Student: The target is chorismate mutase from Actinomycetes.

Target sequence: MQIADKVAAAKFGTTQPIDDPVREQQILNDVAAKAAGLGLDPATTVRFFRDQIEANKVVQRGLYARWTAHPEEQPTVRPDLATEVRPIIDRLNAGLLDQFAATVAVRASHTCDLRLVITTRVVDLRRHLDRLHQRALVEAVQSVCG

Starting minibinder: MSKKEKKEELEEERDLKRLYYIKVGIAFGNAIIGLAIAGDLKELKEVIKMAKKFLKEMKKEMKEIEKKLAKL

Backbone model:
């Protein structure tokens, strides 16, 4: 019984690392190479995608806090990230890079923040997000202008 | 409205749509990763479906604007 409890605790503490610097660096290296091929400044583009990674960590920290308080809410089945998630993330990131390259002047404009507010044709993603995801989104958008 | 003014209006529309696509693309990416880690498979599948639709609509809308600009 103590062995089973120790195995469960070890799995909880090690099964979902928030920081994954090897994987994070691989993502940022790929972003830097693609940015250079698009004529973007790799350092600025890497900073933008670093901010996206950090926003996702806000969600992860909130989930770990939730599961610490309510261990019964921990998921028992998780998707295969490589086959179910990564293809759509790669498509979204490719689209983001294309738009980043096409908007250098607009994003540098002093009116960029106002224009972001004016863009009102938002898919109603809010009904699929809880407050933790919404907070992470606010932080993630802060680096679009600049 | 002059041809120059029509072009400037379309270019502003294009800029706003591009910023919109950046904003919404960020939202989809964050939501998908967060839902996947949370193990919320039902919502994850729904949001992935929405993201695929968004990418198709983005491609279509940008093509239409560029076609209009090419005529001016």
């Amino acid at each position: 019984m103590q062995i089973a409890d120790k195995v469960a605790a070890a799995k909880f503490g090690t099964t979902q690392p928030i920081d994954d610097p090897v994987r994070e660096q691989q993502i940022l290296n790929d972003v830097a190479a693609k940015a250079a091929g698009l004529g973007l400044d790799p350092a600025t583009t890497v900073r933008f995608f670093r901010d996206q990674i950090e926003a996702n960590k806000v969600v992860q920290r909130g989930l770990y806090a939730r599961w610490t308080a309510h261990p019964e809410e921990q998921p028992t089945v998780r998707p295969d990230l490589a086959t179910e998630v990564r293809p759509i993330i790669d498509r979204l990131n490719a689209g983001l890079l294309d738009q980043f390259a096409a908007t250098v002047a607009v994003r540098a404009s002093h009116t960029c923040d106002l224009r972001l507010v004016i863009t009102t044709r938002v898919v109603d993603l809010r009904r699929h997000l809880d407050r933790l995801h919404q907070r992470a989104l606010v932080e993630a958008v802060q680096s679009v202008c600049g | 409205m002059s041809k120059k003014e029509k072009k400037e209006e379309l270019e502003e529309e294009r800029d706003l749509k591009r910023l919109y696509y950046i904003k919404v693309g960020i939202a989809f990416g964050n939501a998908i990763i967060g839902l996947a880690i949370a193990g919320d498979l039902k919502e994850l599948k729904e949001v992935i479906k929405m993201a695929k639709k968004f990418l198709k609509e983005m491609k279509k809308e940008m093509k239409e604007i560029e076609k209009k600009l090419a005529k001016l």

Tutor: All structures and effects on binding here are computed predictions, not measurements.

Student: What does G25M do? In the binder's first helix, G25 only grazes target L92 and L96.

Tutor: The mutant outperforms the start in silico, so the change is kept. Methionine rests against target L92, G95, L96 and Q99, probably filling a largely nonpolar space that glycine leaves empty.

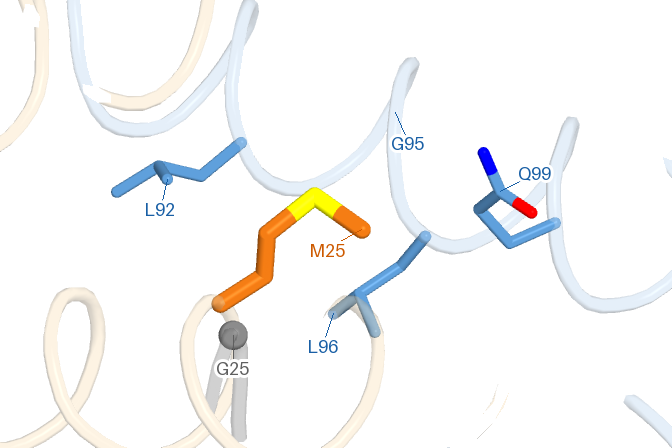
G25M beside target L92, G95, L96 and Q99, with the old side chain gray, the new one orange and target residues blue. Each close-up shows one of several predicted models, with close polar atoms joined by dashes; the text goes by what most predictions agree on, which may be fewer bonds.

Student: And R18S? The arginine lies against target Q99, A102 and T103.

Tutor: Predicted binding is about the same, and R18 stays. Serine trades that packing for a hydrogen bond to target Q99, apparently an even exchange.

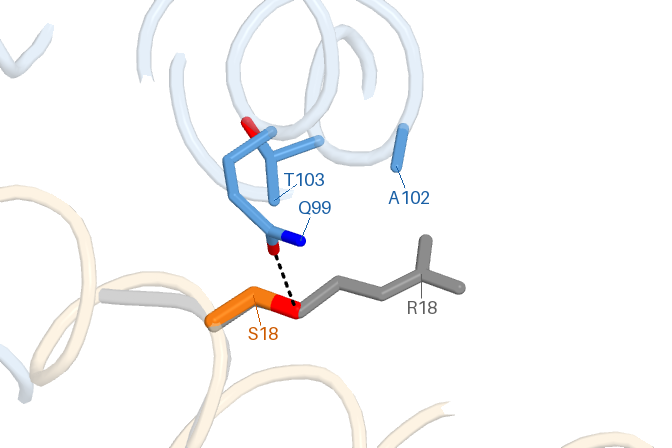
R18S near target Q99, A102 and T103.

Student: What about I37M, where the isoleucine just brushes target A8?

Tutor: It ties with the best design so far and is not kept. Methionine meets target Q60, L63 and W67, but these added contacts bring no computed benefit.

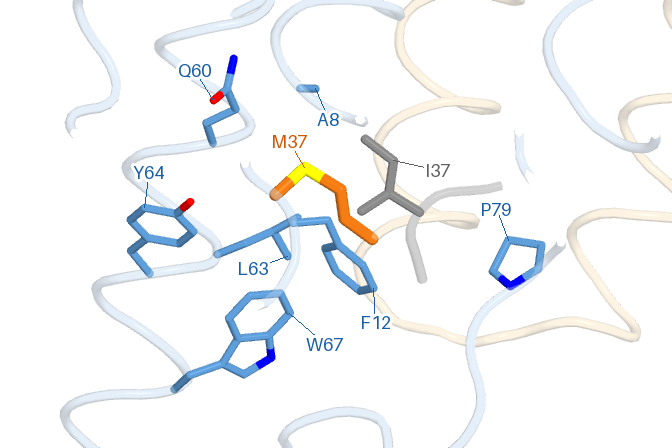
I37M among target A8, Q60, L63 and W67.

Student: Suppose L16F, L19N and M25G come together. Binder L16 touches target R115, L19 touches target V106, R115 and L116, and M25 covers the patch around target L96.

Tutor: The calculation strongly disfavors this mutant and cannot place it reliably. Removing nonpolar side chains at 19 and 25 is a plausible cause, though the changes are not separated here.

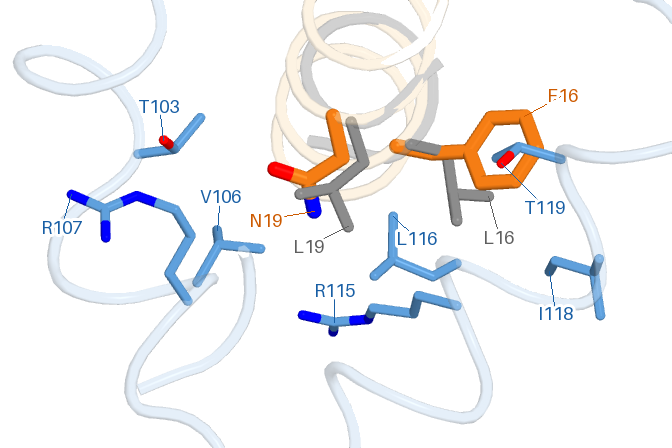
L16F and L19N laid onto the earlier design's pose, near target V106, R115 and L116.

Student: How does A31E fare? The alanine makes only a faint contact with target L125.

Tutor: It is a far better predicted binder and becomes the best design so far. Glutamate forms a salt bridge with target R127 and leans on target L129, while binder K23 gains packing against target T119 and T120. Pairing opposite charges likely drives the gain.

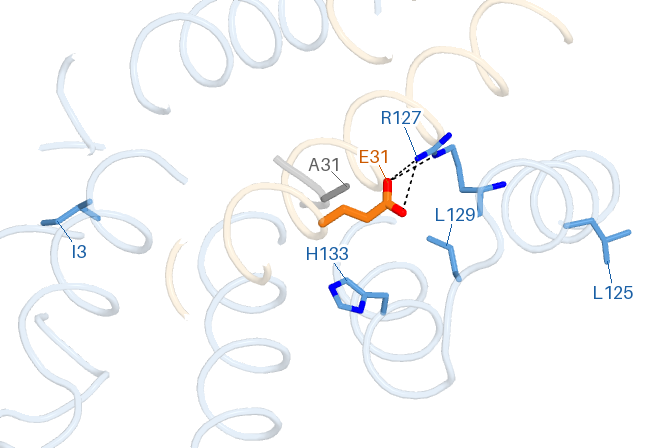
A31E with target L125, R127 and L129.

Student: One helical turn away, binder A27 touches target L129. What does A27T do?

Tutor: The prediction hardly moves, so alanine stays. Threonine reaches target R127 as well as L129, but binder E31 loses its contact with the latter, perhaps cancelling any benefit.

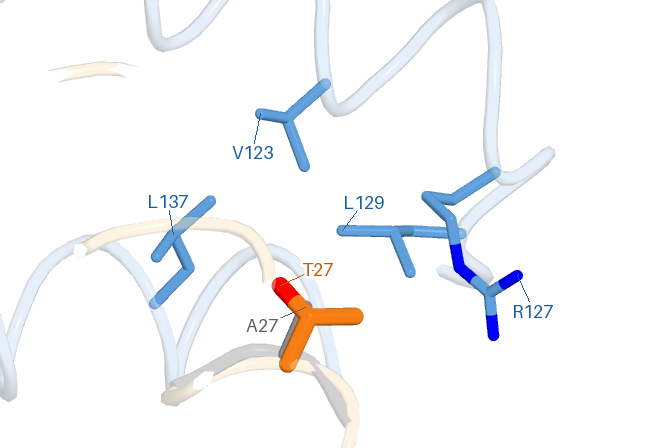
A27T beside target R127 and L129.

Student: In the binder's second helix, M62 only skims target Q99. What happens with M62A?

Tutor: It underperforms badly in silico, with no dependable bound arrangement. So slight a contact does not explain that. Methionine might support the binder's own fold, but this is a guess.

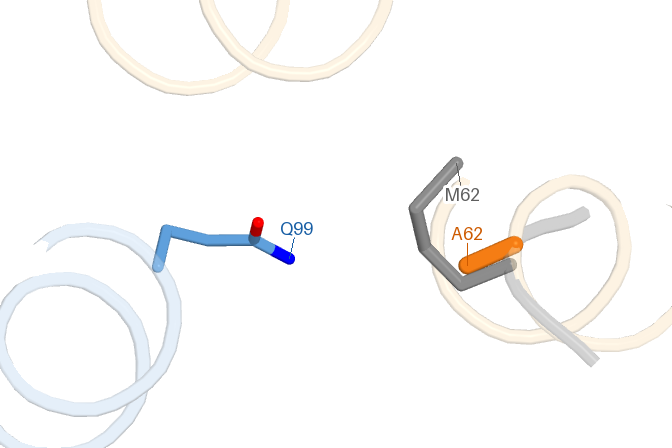
M62A laid onto the earlier design's pose, near target Q99.

Student: What of I26K, E31A and I37K? Binder I26 sits among target F48, Q52, L96, L137 and A140, E31 pairs with target R127, and I37 now touches a patch including target Q60, L63 and W67.

Tutor: This is a far poorer predicted binder, and its placement is uncertain. It removes the acid that forms the salt bridge and would push a charge into a mostly hydrophobic pocket. Either could hurt, as could lysine at 37.

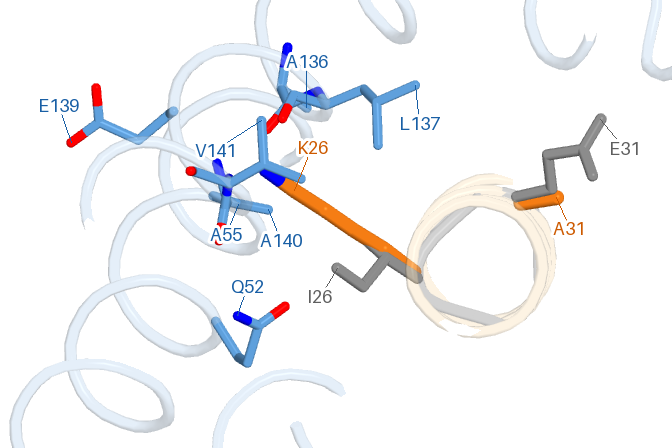
I26K and E31A laid onto the earlier design's pose, with target Q52, L137 and A140.

Student: And N30Y, L41I and M62Y? Binder N30 touches target V59 and has a backbone hydrogen bond to target H133, L41 rests on target loop residues V77 and P79, and M62 skims target Q99.

Tutor: The combination is heavily disfavored by the calculation. Binder Y30 hydrogen-bonds to target Q52 and also touches target A55, A136 and A140, but I41 has no lasting contact and Y62 remains peripheral. Crowding at 30, release of the loop or loss of M62 could each contribute.

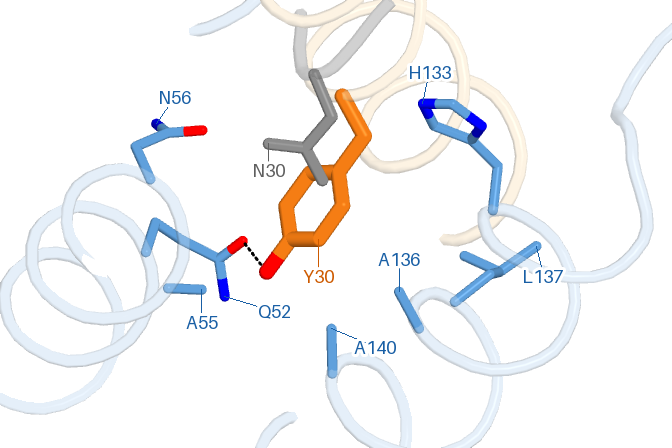
N30Y among target Q52, A55, H133, A136 and A140.

Student: What does A38E do, given that the alanine scarcely reaches target W67 and P75?

Tutor: It comes out level with the best design so far and is not adopted. Glutamate touches target L63 and forms a salt bridge with target R66. That pairing may only repay the cost of taking the charges out of water.

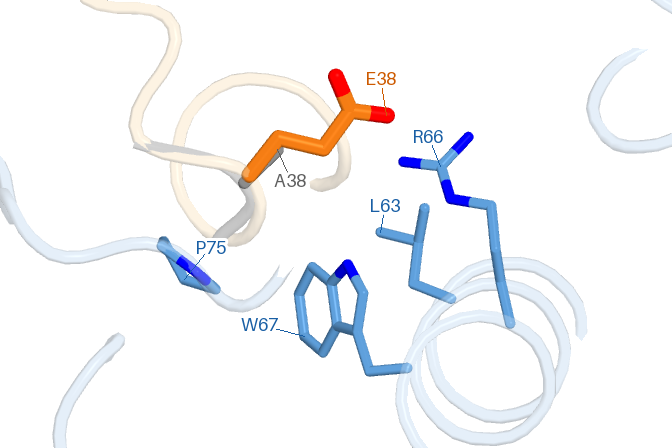
A38E near target L63, R66, W67 and P75.

Student: Consider V24M, A27V and G29I. Binder V24 grazes target V123, A27 touches target L129, and G29 has only glancing contact with target I89 and L92.

Tutor: This mutant is favored by the calculation, and all three changes carry forward. Methionine lies along target V123, R126 and R127, valine meets target R127, L129 and L137, and isoleucine fits against target I89, L92 and N93. Larger nonpolar side chains probably fill gaps, though no single change can take the credit.

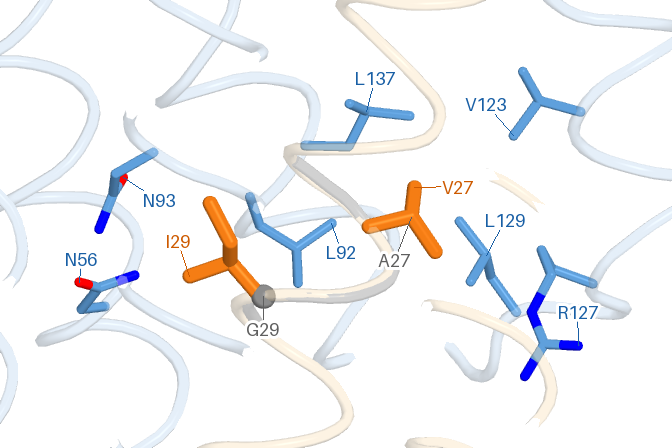
A27V and G29I with target L92, N93, R127, L129 and L137.

Student: Binder I48 rests on target I88. What about I48L?

Tutor: There is no real difference in silico, so I48 stays. Leucine touches the same residue, suggesting that either shape serves.

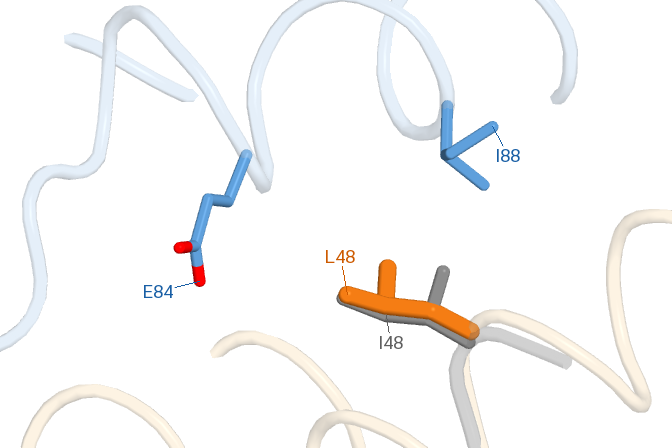
I48L beside target E84 and I88.

Student: How about R18Y, I29Q and I32Y? Binder R18 hydrogen-bonds to target Q99 and touches target A102 and T103, I29 meets target I89, L92 and N93, and I32 covers target I88 and I89.

Tutor: Together they make a much poorer predicted binder. Binder Y18 lacks the hydrogen bond, Q29 gains one to target N93 but leaves target I89, and Y32 extends to target V85. Polar groups may suit this greasy stretch poorly, but the blame cannot be divided.

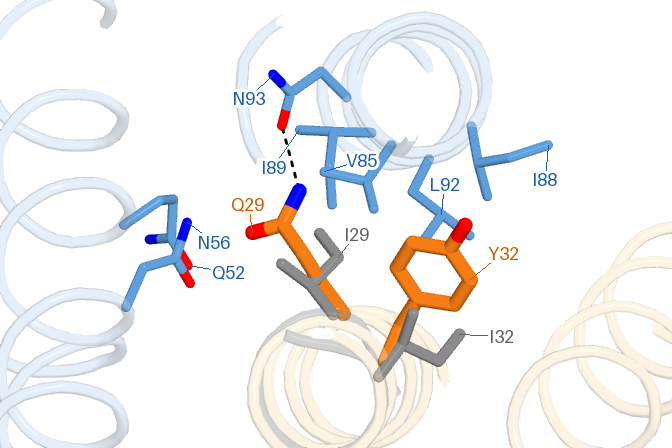
I29Q and I32Y near target V85, I88, I89, L92 and N93.

Student: What follows from L19I, K52S and L55R? Binder L19 touches target V106 and R115, K52 brushes target I88 and R91, and L55 lies on target R91 and L92.

Tutor: The mutant underperforms in silico. Isoleucine adds target L116 and T119, but serine holds no stable contact and arginine only skims the surface. Replacing leucine's packing with a positive charge near target R91 is one possible cause.

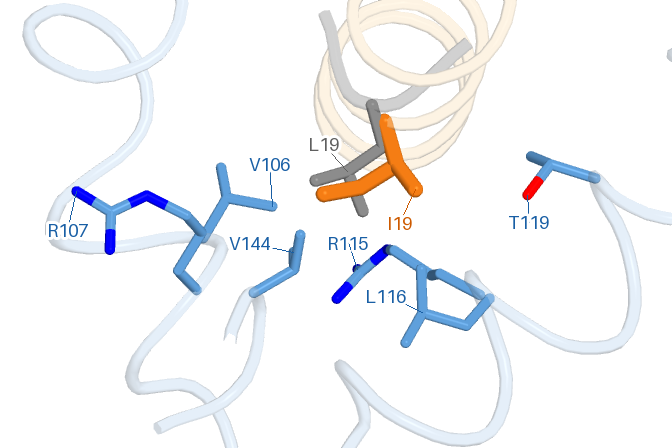
L19I among target V106, R115, L116 and T119.

Student: And D15F, M25L and A51S? Binder D15 touches target V106, M25 spans target L92, G95, L96 and Q99, and A51 meets target I88 and L92.

Tutor: The calculation has no clear preference, and none is kept. Phenylalanine adds target R115, leucine retains only target G95 and L96, and serine only target L92. Gains and losses may offset each other.

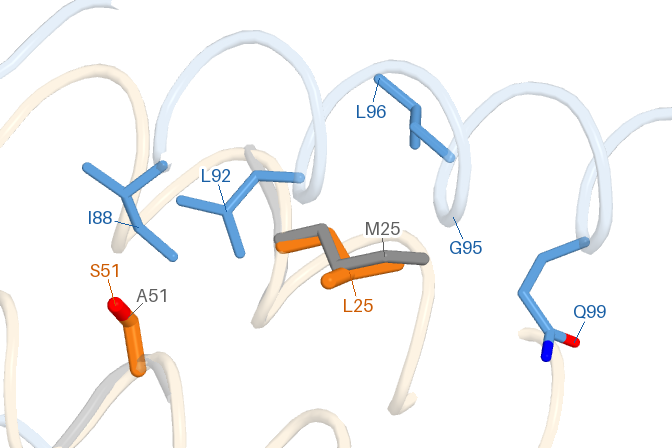
M25L and A51S with target I88, L92, G95, L96 and Q99.

Student: What does I37E do to the isoleucine's contacts with target Q60, L63 and W67?

Tutor: Predicted binding is essentially unchanged, and I37 stays. Glutamate touches target Q60 and Y64 and hydrogen-bonds to the tyrosine. Since methionine also ties, this position seems fairly tolerant.

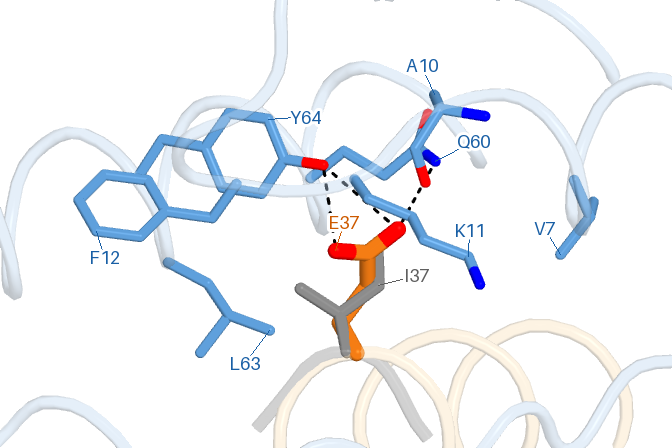
I37E near target Q60, L63 and Y64.

Student: What about L16F alone? The leucine now touches target R115 and I118.

Tutor: It matches the best design so far without replacing it. Phenylalanine shifts to target I118 and T119. This hints that L19N, M25G or both explain the earlier loss, although the surrounding design differs.

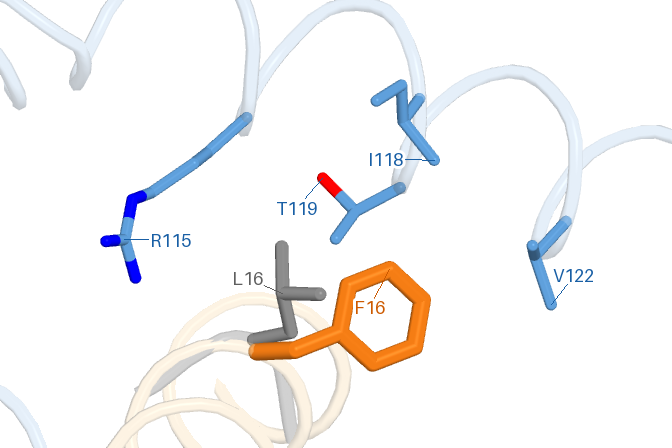
L16F beside target R115, I118 and T119.

Student: Take M24D, V27F and L55I. Binder M24 lies along target V123, R126 and R127, V27 meets target R127, L129 and L137, and L55 touches target R91 and L92.

Tutor: That is a poorer predicted binder. Aspartate keeps little contact, phenylalanine swaps target L137 for V123, and isoleucine keeps leucine's partners. Binder E31 also loses its salt bridge to target R127, so disturbance around that arginine may be responsible.

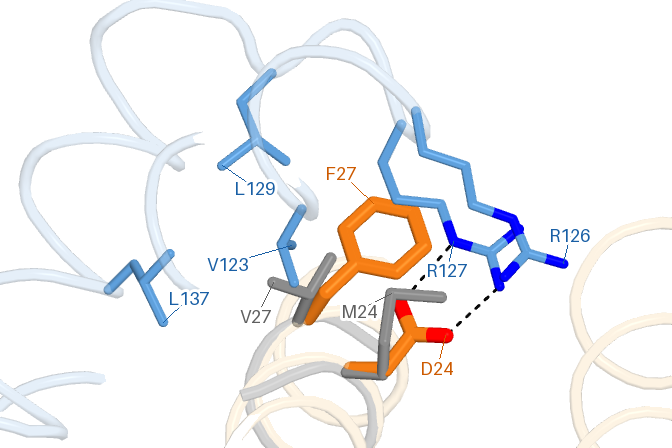
V27F and M24D with target V123, R126, R127, L129 and L137.

Student: Binder E12 forms a salt bridge with target R115. How does E12M fare?

Tutor: It is sharply disfavored by the calculation, which finds no trustworthy placement. Methionine cannot pair with arginine's charge, so this salt bridge probably helps anchor the helix.

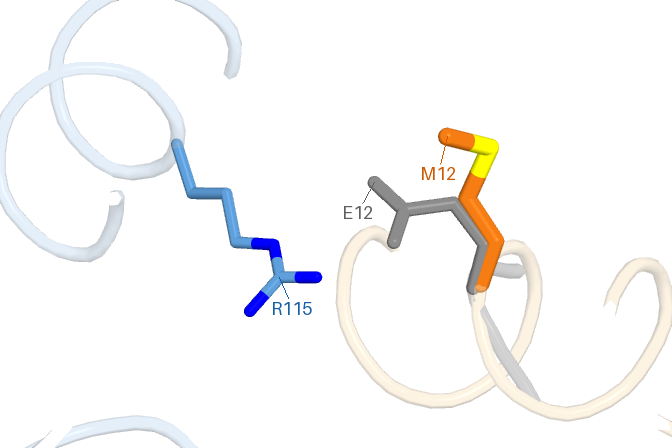
E12M laid onto the earlier design's pose, near target R115.

Student: Which design is best overall?

Tutor: The one carrying V24M, G25M, A27V, G29I and A31E. It is a far better predicted binder than the start, with a confidently modelled interface.

Final sequence: MSKKEKKEELEEERDLKRLYYIKMMIVFINEIIGLAIAGDLKELKEVIKMAKKFLKEMKKEMKEIEKKLAKL

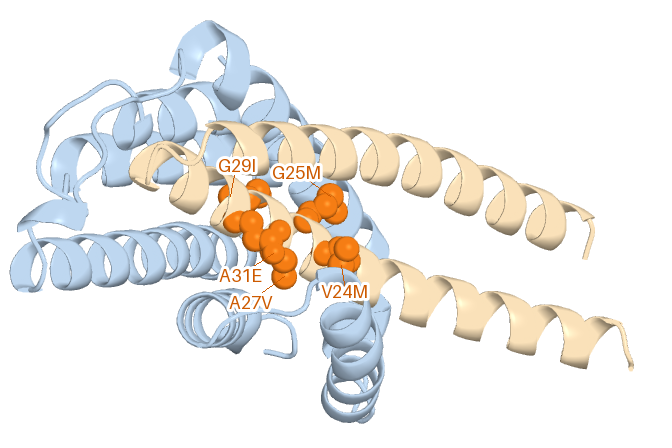
The final complex, with the target pale blue, the binder pale orange and side chains that differ from the start as orange spheres.

Student: So what does this target want from a binder?

Tutor: The predictions favor a first helix with a well-filled nonpolar face. Binder M25 covers target L92 and L96, and I26 sits in the pocket by target F48 and L137. Medium-sized hydrophobic side chains at binder 24, 27 and 29 help as a group. From the second helix, L41, I48 and L55 add nonpolar contacts with target P79, I88 and L92, respectively.

They also favor glutamates at binder 12 and 31, facing target R115 and R127, though a further salt bridge from 38 adds no clear benefit. Binder 16, 18, 37 and 48 tolerate the single changes tried, whereas M62 is worth keeping despite its slight contact.

The predictions argue against removing either glutamate. Less certainly, because the evidence comes from combined changes, they disfavor polar or charged side chains at binder 19, 24, 26, 29, 32 and 55.